# Designing a minibinder against chorismate mutase

How do you grip a protein surface that mixes greasy side chains, charged groups and exposed backbone? The first invites nonpolar packing, while the other two are already well served by water, so a binder that covers them has to offer something in return. That is the problem posed by our site on chorismate mutase from the Terrabacteria group. Every structure and every effect on binding here is a computer prediction, with nothing measured.

Here is the target: METVKAFRGATTVDANTREAILAATRELLTEMIARNKIDPRRVISVFFTATPDLNAAFPAEAARQLGYNDWALLDSVEMAVPGSLPRCIRVLIHAYHGGPGQEVQHVYLREAKTLRPDRVAARD

And here is our 66-residue starting binder: GIEVNLDDFEHPVARAVMRTFQELMQGVEKGRVQYDPPDYASEEEFEQKMYEAFLELAEALAEQNR

A model of the two together, with the target as the first chain:
């Protein structure tokens, strides 16, 4: 029983350069796909945001570099909220996914680990 | 561009998804959204790709929330 699910991910980028943006985005996409066993042929959409301090490349180009040329890709800027995490790329994937017991794993890498919303794991 | 009549979408989830598509394309018209030139040769190609993705999502989510 396969249903459409949403997969969230985020990472940070060491510098506002094309190479750094694309490498960080490829890393994030690769982890999201691997941890969730996403079939790239079952992806409906992939949306990217970047904080305004990252403007040297479109993060979606990383998907094309990984060979995902048929995805519906969208890039956008993240609101410039003071105090928010800088140099941050976020990804939202919608894809058919499933089978009993397959849970969505949201992926937070590098400095974006501070964005993890997992309050259940904080039991002590 | 592509005309969307929200009244054609009875399920509230599908209507909300297709409303989002409309707002995205308004963002392109107003210069708030830009398509990535390597992936899309024209605004029309971008609009068509987004329409197909949003429509598929709308219909799938409506079905799984019946």

The binder's second helix lies across the target, from A72 and L74, past F47, I44, H94 and Y96, to T3 and V4. The loop before that helix reaches the target's F58, R64 and L73. A script picks the swaps, always in the binder, and each variant is built on the running best and compared with it.

## 1. A53N

We begin with A53N, and the predicted effect is strongly negative. The binder's A53, in the second helix, rests against the target's I44. With asparagine there, no reliable bound arrangement emerges. A larger, polar amide may be a poor match for this close nonpolar contact.

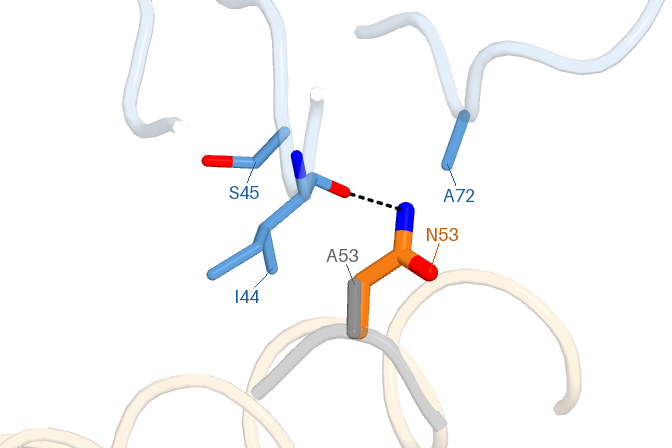
A53N beside the target's I44, S45 and A72, with the old side chain gray, the new one orange and target residues blue. Dashes in these pictures mark polar contacts in a single prediction; the text counts only contacts that most of the models share.

## 2. D39F

The loop swap D39F is superior by the score. Aspartate made a salt bridge with the target's R64. Phenylalanine instead lies against A60, E61 and R64, and its backbone hydrogen-bonds to the arginine, while the binder's P38 gains contact with the target's F58. In this version of the loop, broader packing seems to repay the lost charge pair. This becomes the running best.

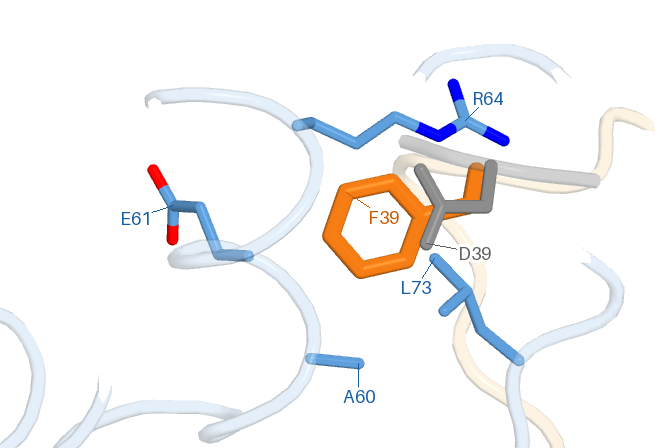
D39F with the target's A60, E61, R64 and L73.

## 3. Q64Y

For Q64Y, the predicted effect is large and negative. Near the end of the second helix, the binder's Q64 touches the target's T3 and V4 and hydrogen-bonds to the V4 backbone. The tyrosine variant finds no convincing placement, perhaps because a rigid ring cannot follow glutamine's path to that backbone.

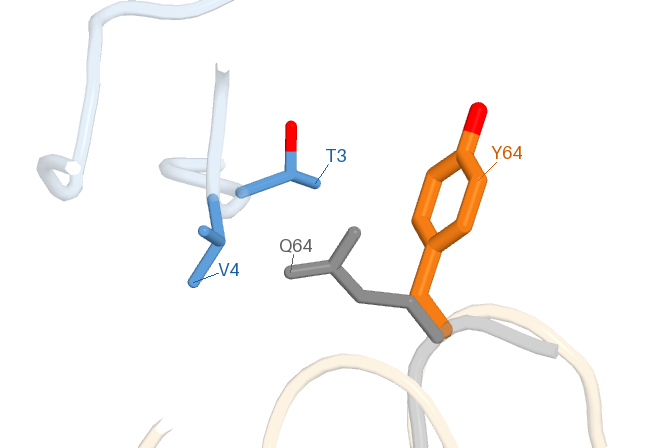
Q64Y with the target's T3 and V4.

## 4. P38L, A53F and E56Q

Together, P38L, A53F and E56Q are far inferior by the score. The loop proline touched the target's F58, the helical alanine touched I44, and the glutamate met I44 and hydrogen-bonded to Y96. How the variant would dock is uncertain. Crowding at position 53 is plausible, but we cannot separate the three swaps.

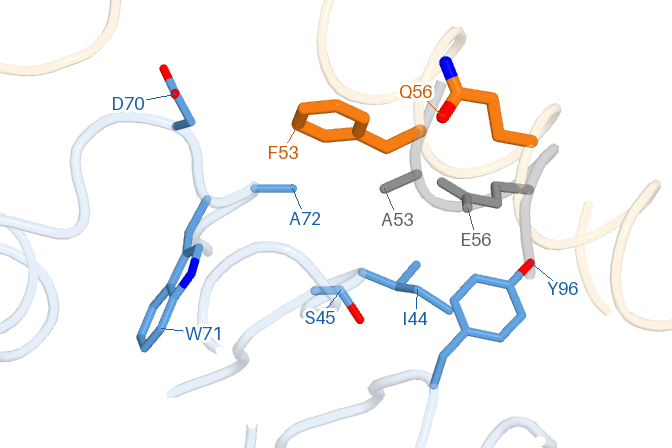
A53F and E56Q near the target's I44, S45, A72 and Y96.

## 5. Y35F

With Y35F, the predicted effect is neutral. Neither ring keeps a lasting contact with the target from this loop position, so the hydroxyl appears dispensable here. We keep the tyrosine.

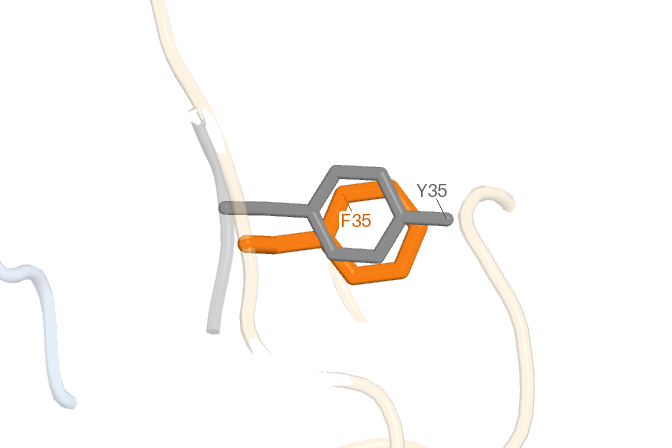
Y35F, with no target residue near enough to draw.

## 6. F54Y and L57F

Pairing F54Y with L57F has a strongly negative predicted effect. In the second helix, F54 sat against the target's F47, and L57 against I44 and H94. The model can no longer place the binder with confidence. Either a hydroxyl in a greasy contact or a ring in leucine's space could be responsible.

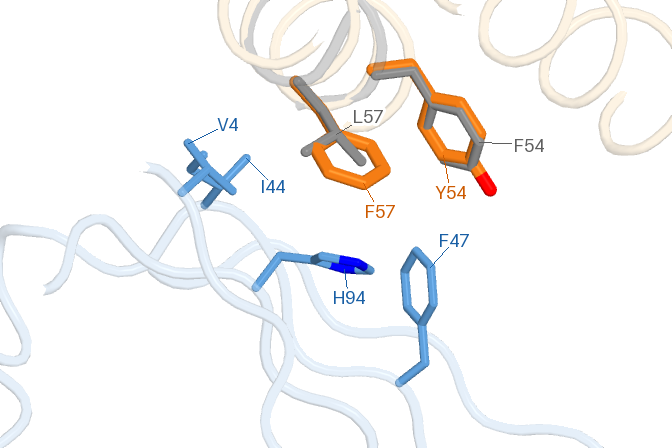
L57F and F54Y, overlaid on the earlier pose, with the target's V4, I44, F47 and H94.

## 7. K49L

K49L is inferior by the score. This helical lysine lay along the target's A72 and hydrogen-bonded to the backbone of D70. Leucine only grazes both, although the binder's M50 picks up the target's L73. Lysine's advantage is probably its combination of a long hydrocarbon stem and a tip that donates hydrogen bonds.

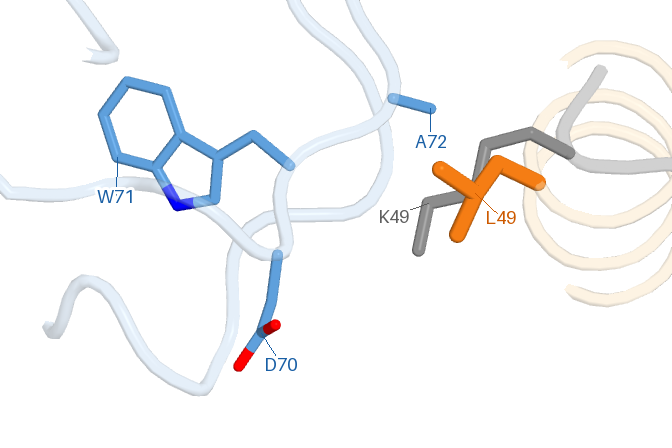
K49L with the target's D70, W71 and A72.

## 8. L24F and L57S

Next come L24F and L57S, and the predicted effect is heavily negative. L24, in the first helix, has no persistent target contact in the running best, whereas L57 nestles against the target's I44 and H94. No dependable complex is predicted. Serine would remove much of that packing, though the added phenylalanine could also disturb the binder.

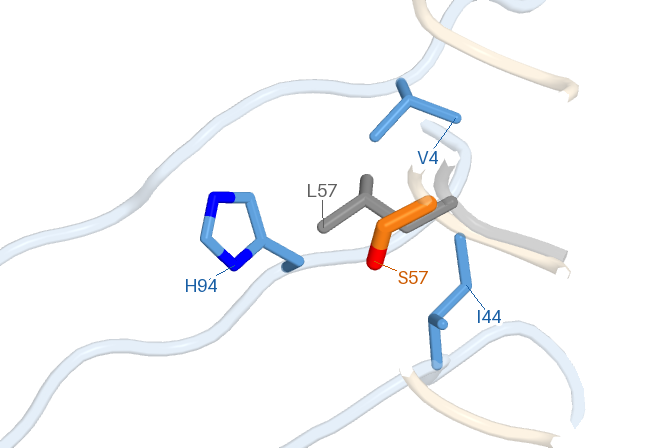
L57S, overlaid on the earlier pose, with the target's V4, I44 and H94.

## 9. Q34Y

Q34Y comes out about level by the score. The loop glutamine had no regular partner, but tyrosine reaches the target's F58 and V77 and forms a backbone-to-backbone hydrogen bond with D75. The binder's R32, V33 and M50 gain contacts with the target's S76, L74 and L73, respectively, and its D36 leaves the like-charged D75.

Meanwhile, the binder's P38 loses the target's F58, and F39 loses A60. Gains and losses may simply cancel. The running best stays.

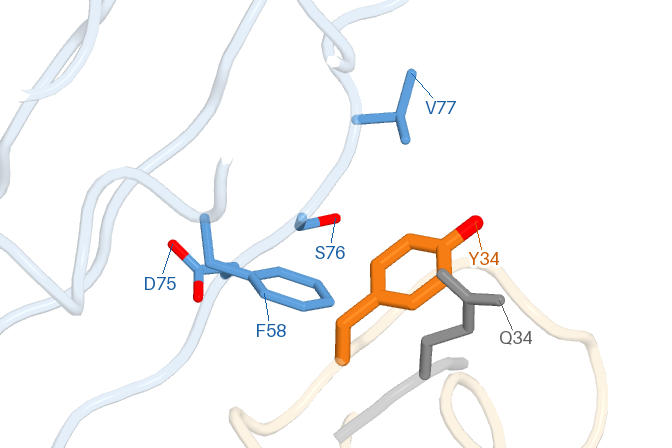
Q34Y with the target's F58, D75, S76 and V77.

## 10. P38A and F39D

The predicted effect of P38A with F39D is negative. Alanine gives up proline's contact with the target's F58 and merely brushes R64. Aspartate restores the R64 salt bridge but loses A60 and E61. The binder's V33 and Q34 gain contacts with the target's L74 and D75, while D36 trades one acidic target neighbor, D75, for another, E61. Reduced packing or a looser loop could explain the decline.

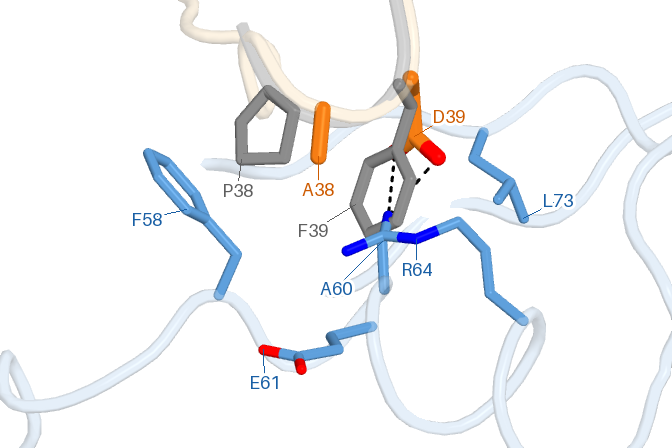
F39D and P38A with the target's F58, A60, E61, R64 and L73.

## 11. P37Y, E56M and L57N

The variant carrying P37Y, E56M and L57N is much inferior by the score. The loop's P37 only skimmed the target's F58, but the helical E56 and L57 together covered I44, Y96 and H94. No trustworthy pose results. Methionine cannot match glutamate's hydrogen bonding, and asparagine makes a greasy position polar, so there are several suspects.

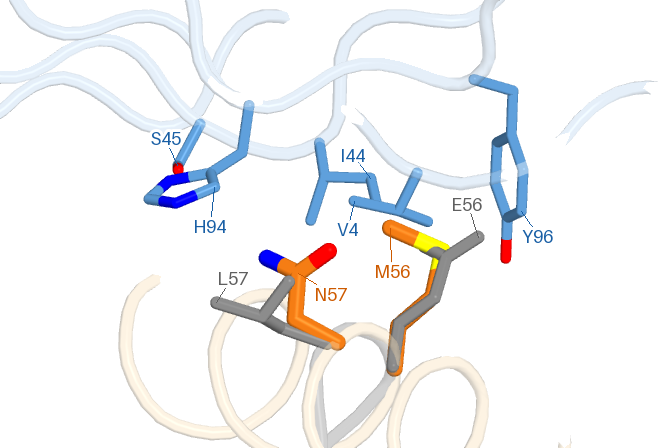
L57N and E56M, overlaid on the earlier pose, with the target's V4, I44, H94 and Y96.

## 12. E29P, Q34Y and F39D

Combining E29P, Q34Y and F39D gives a positive predicted effect. Position 29, in the first helix, stays clear of the target. Y34 meets the target's F58 and D75 and pairs with the D75 backbone, and D39 exchanges phenylalanine's wider packing for the R64 salt bridge. The binder's R32 gains backbone hydrogen bonds with the target's S76 and V77, and V33 reaches L74. Its D36 moves away from the target's D75, and P38 loses F58.

Notice that Q34Y alone was neutral, and that phenylalanine earlier beat aspartate at position 39. Context evidently matters. Proline might help shape the loop that follows, but no single swap can claim the gain. All three enter the running best.

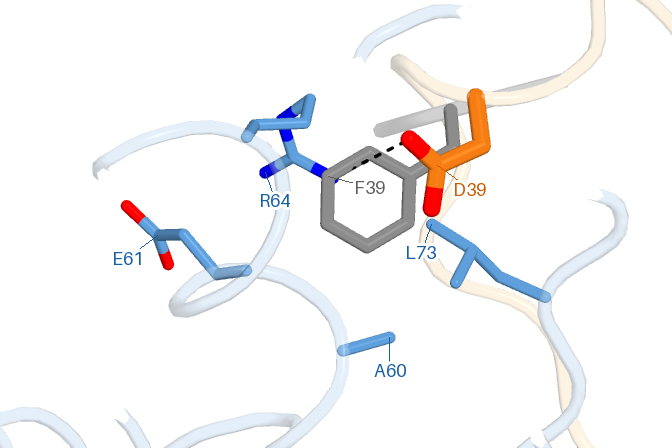
F39D with the target's A60, E61, R64 and L73.

## 13. M50N, A60V and Q64I

For M50N, A60V and Q64I, all in the second helix, the predicted effect is sharply negative. M50 covered the target's A72, L73 and L74, the binder's A60 sat against Y96, and Q64 bonded to the V4 backbone. The binding arrangement becomes uncertain. Added polarity, added bulk and a missing amide could each contribute.

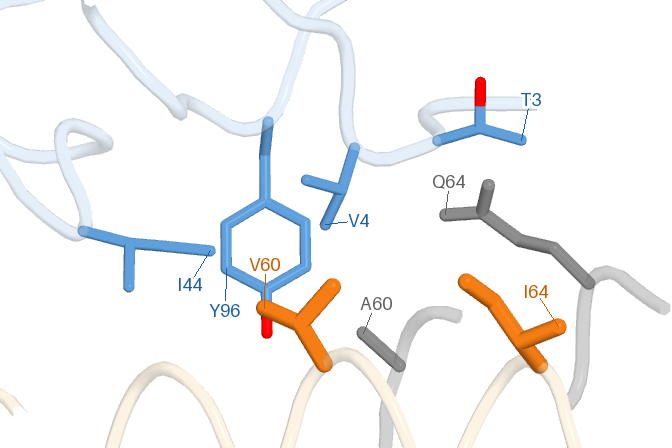
Q64I and A60V, overlaid on the earlier pose, with the target's T3, V4, I44 and Y96.

## 14. Y35F, P38A and E43R

Y35F, P38A and E43R make a variant that is far inferior by the score, and it has no clear docking position. In the loop, Y35 had only glancing contact with the target's F58 and D75, as did P38 with R64. The helical E43 had no stable target partner. These contacts do not explain so large a loss.

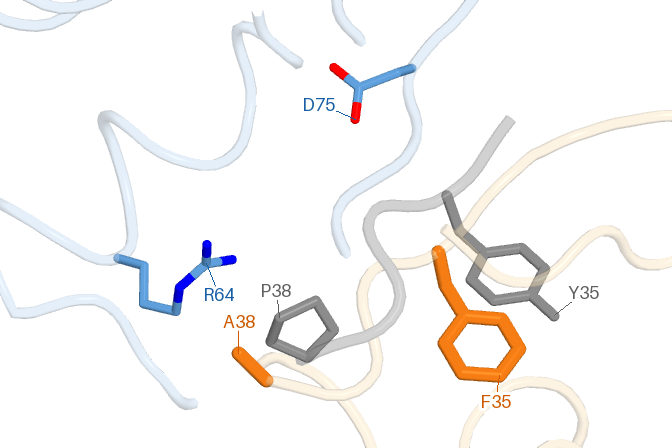
P38A and Y35F with the target's R64 and D75.

## 15. F46Y

F46Y adds just a hydroxyl, and its predicted effect is strongly negative. The helical phenylalanine leaned on the target's L74, whereas tyrosine hydrogen-bonds to the L73 backbone. The binder's Y40 loses its own bond to that backbone, R32 loses its pairing with the target's V77, and D36 leaves F58. The new hydroxyl seems to compete with Y40 and unsettle the loop.

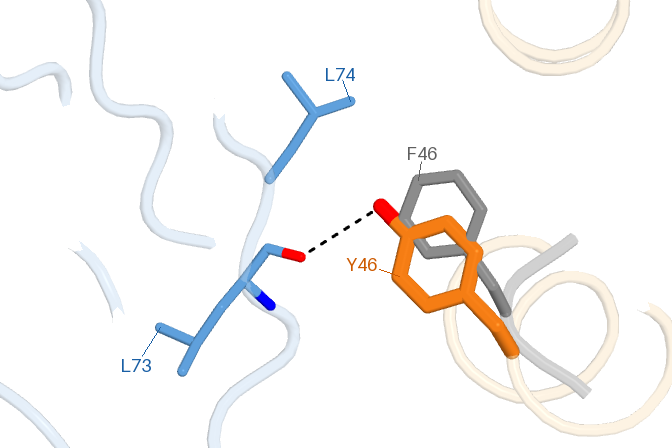
F46Y with the target's L73 and L74.

## 16. E56K

Reversing a charge with E56K has a negative predicted effect. Glutamate lay against the target's I44 and Y96 and hydrogen-bonded to the tyrosine, while lysine hardly reaches either. The binder's L24 gains the target's L74, but R32 loses its V77 pairing. The likely lesson is that Y96 is better served by a hydrogen-bond acceptor.

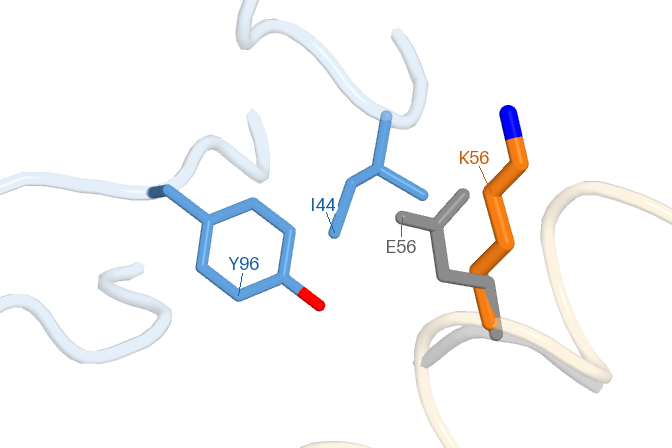
E56K with the target's I44 and Y96.

## 17. P38K

P38K is roughly equal to the running best by the score. The loop proline made only faint contact with the target's R64, and lysine ends up near the like-charged R18 of the target. That proximity appears to cost little, perhaps because a flexible lysine can stay hydrated. Proline remains.

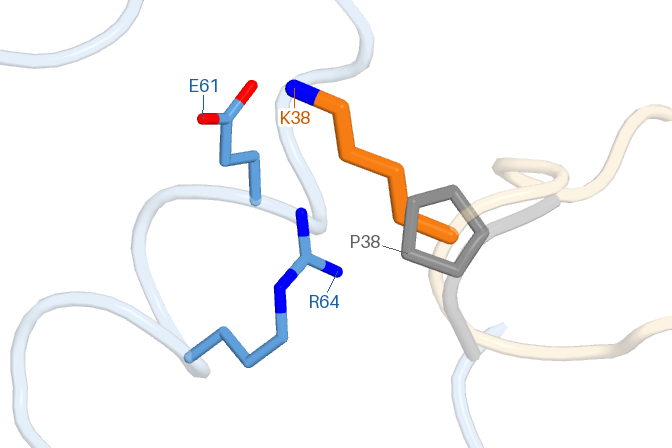
P38K with the target's E61 and R64.

## 18. Y40S

With Y40S, the predicted effect is large and negative. The loop tyrosine hydrogen-bonded to the target's L73 backbone, and the much shorter serine holds no contact. The binder's D39 also loses R64, salt bridge included, and R32 loses its pairing with the target's V77. Y40 thus seems to position the whole loop.

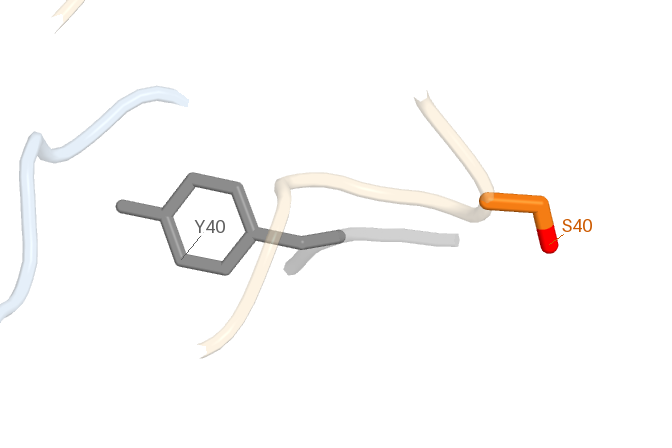
Y40S, with the old binder overlaid on the new pose and no target residue near enough to draw.

## 19. N5D and M50I

The pair N5D and M50I is superior by the score. Position 5, in a loop, stays off the target. In the second helix, isoleucine keeps methionine's contacts with the target's A72 and L74 but drops L73. The binder's L24 now meets the target's F47 and L74, and A53 meets I44. D39 loses its packing on R64 but keeps the salt bridge. A compact isoleucine may let the helices settle against the target, though N5D could contribute too. Both swaps are kept.

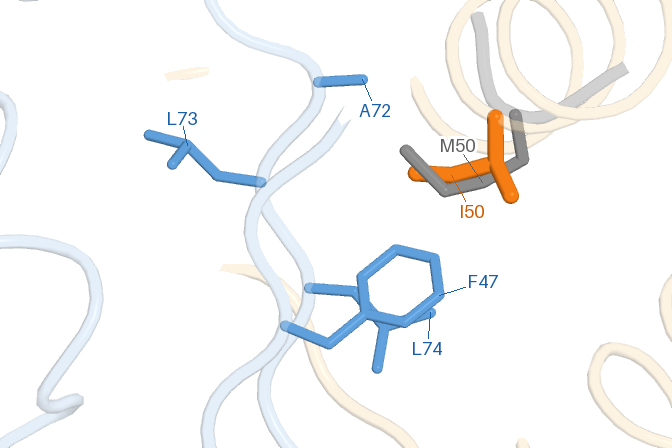
M50I with the target's F47, A72, L73 and L74.

## What this target wants

That last variant is the best overall: GIEVDLDDFEHPVARAVMRTFQELMQGVPKGRVYYDPPDYASEEEFEQKIYEAFLELAEALAEQNR

It differs from the start by N5D, E29P, Q34Y and M50I. It is far superior by the score, and its interface is predicted with confidence.

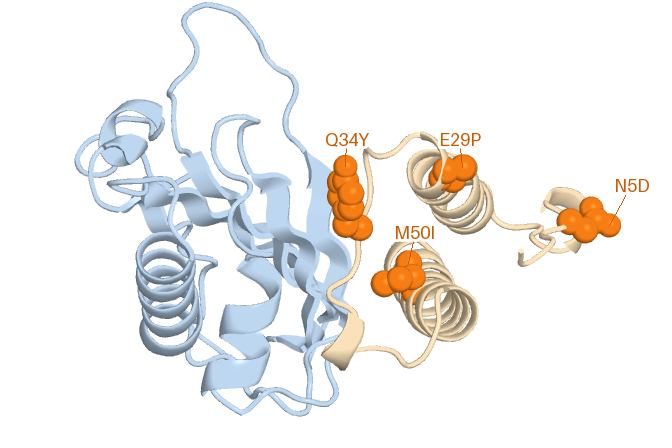
The final complex, with the target pale blue, the binder pale orange and side chains that differ from the start as orange spheres.

The predictions favor a nonpolar face fitted closely to the target's I44, F47, A72 and L74, supplied by the binder's L24, F46, I50, F54 and L57, with small alanines at 53 and 60. Several of these positions changed only in combination, so their individual preferences are less certain.

Around that face, they favor polar side chains with the right reach: the binder's Y40, K49 and Q64 for the backbones of the target's L73, D70 and V4, and E56 for the Y96 side chain. In the loop, they favor backbone pairing from R32 and Y34 to the target's stretch from D75 to V77, with the Y34 ring on F58. Position 39 can meet the target's R64 with an acid or an aromatic ring, depending on the surrounding design.

They argue against a larger, polar residue at 53, against replacing those hydrogen-bonding side chains, and against a hydroxyl at 46, where a new hydrogen bond comes at the expense of existing ones.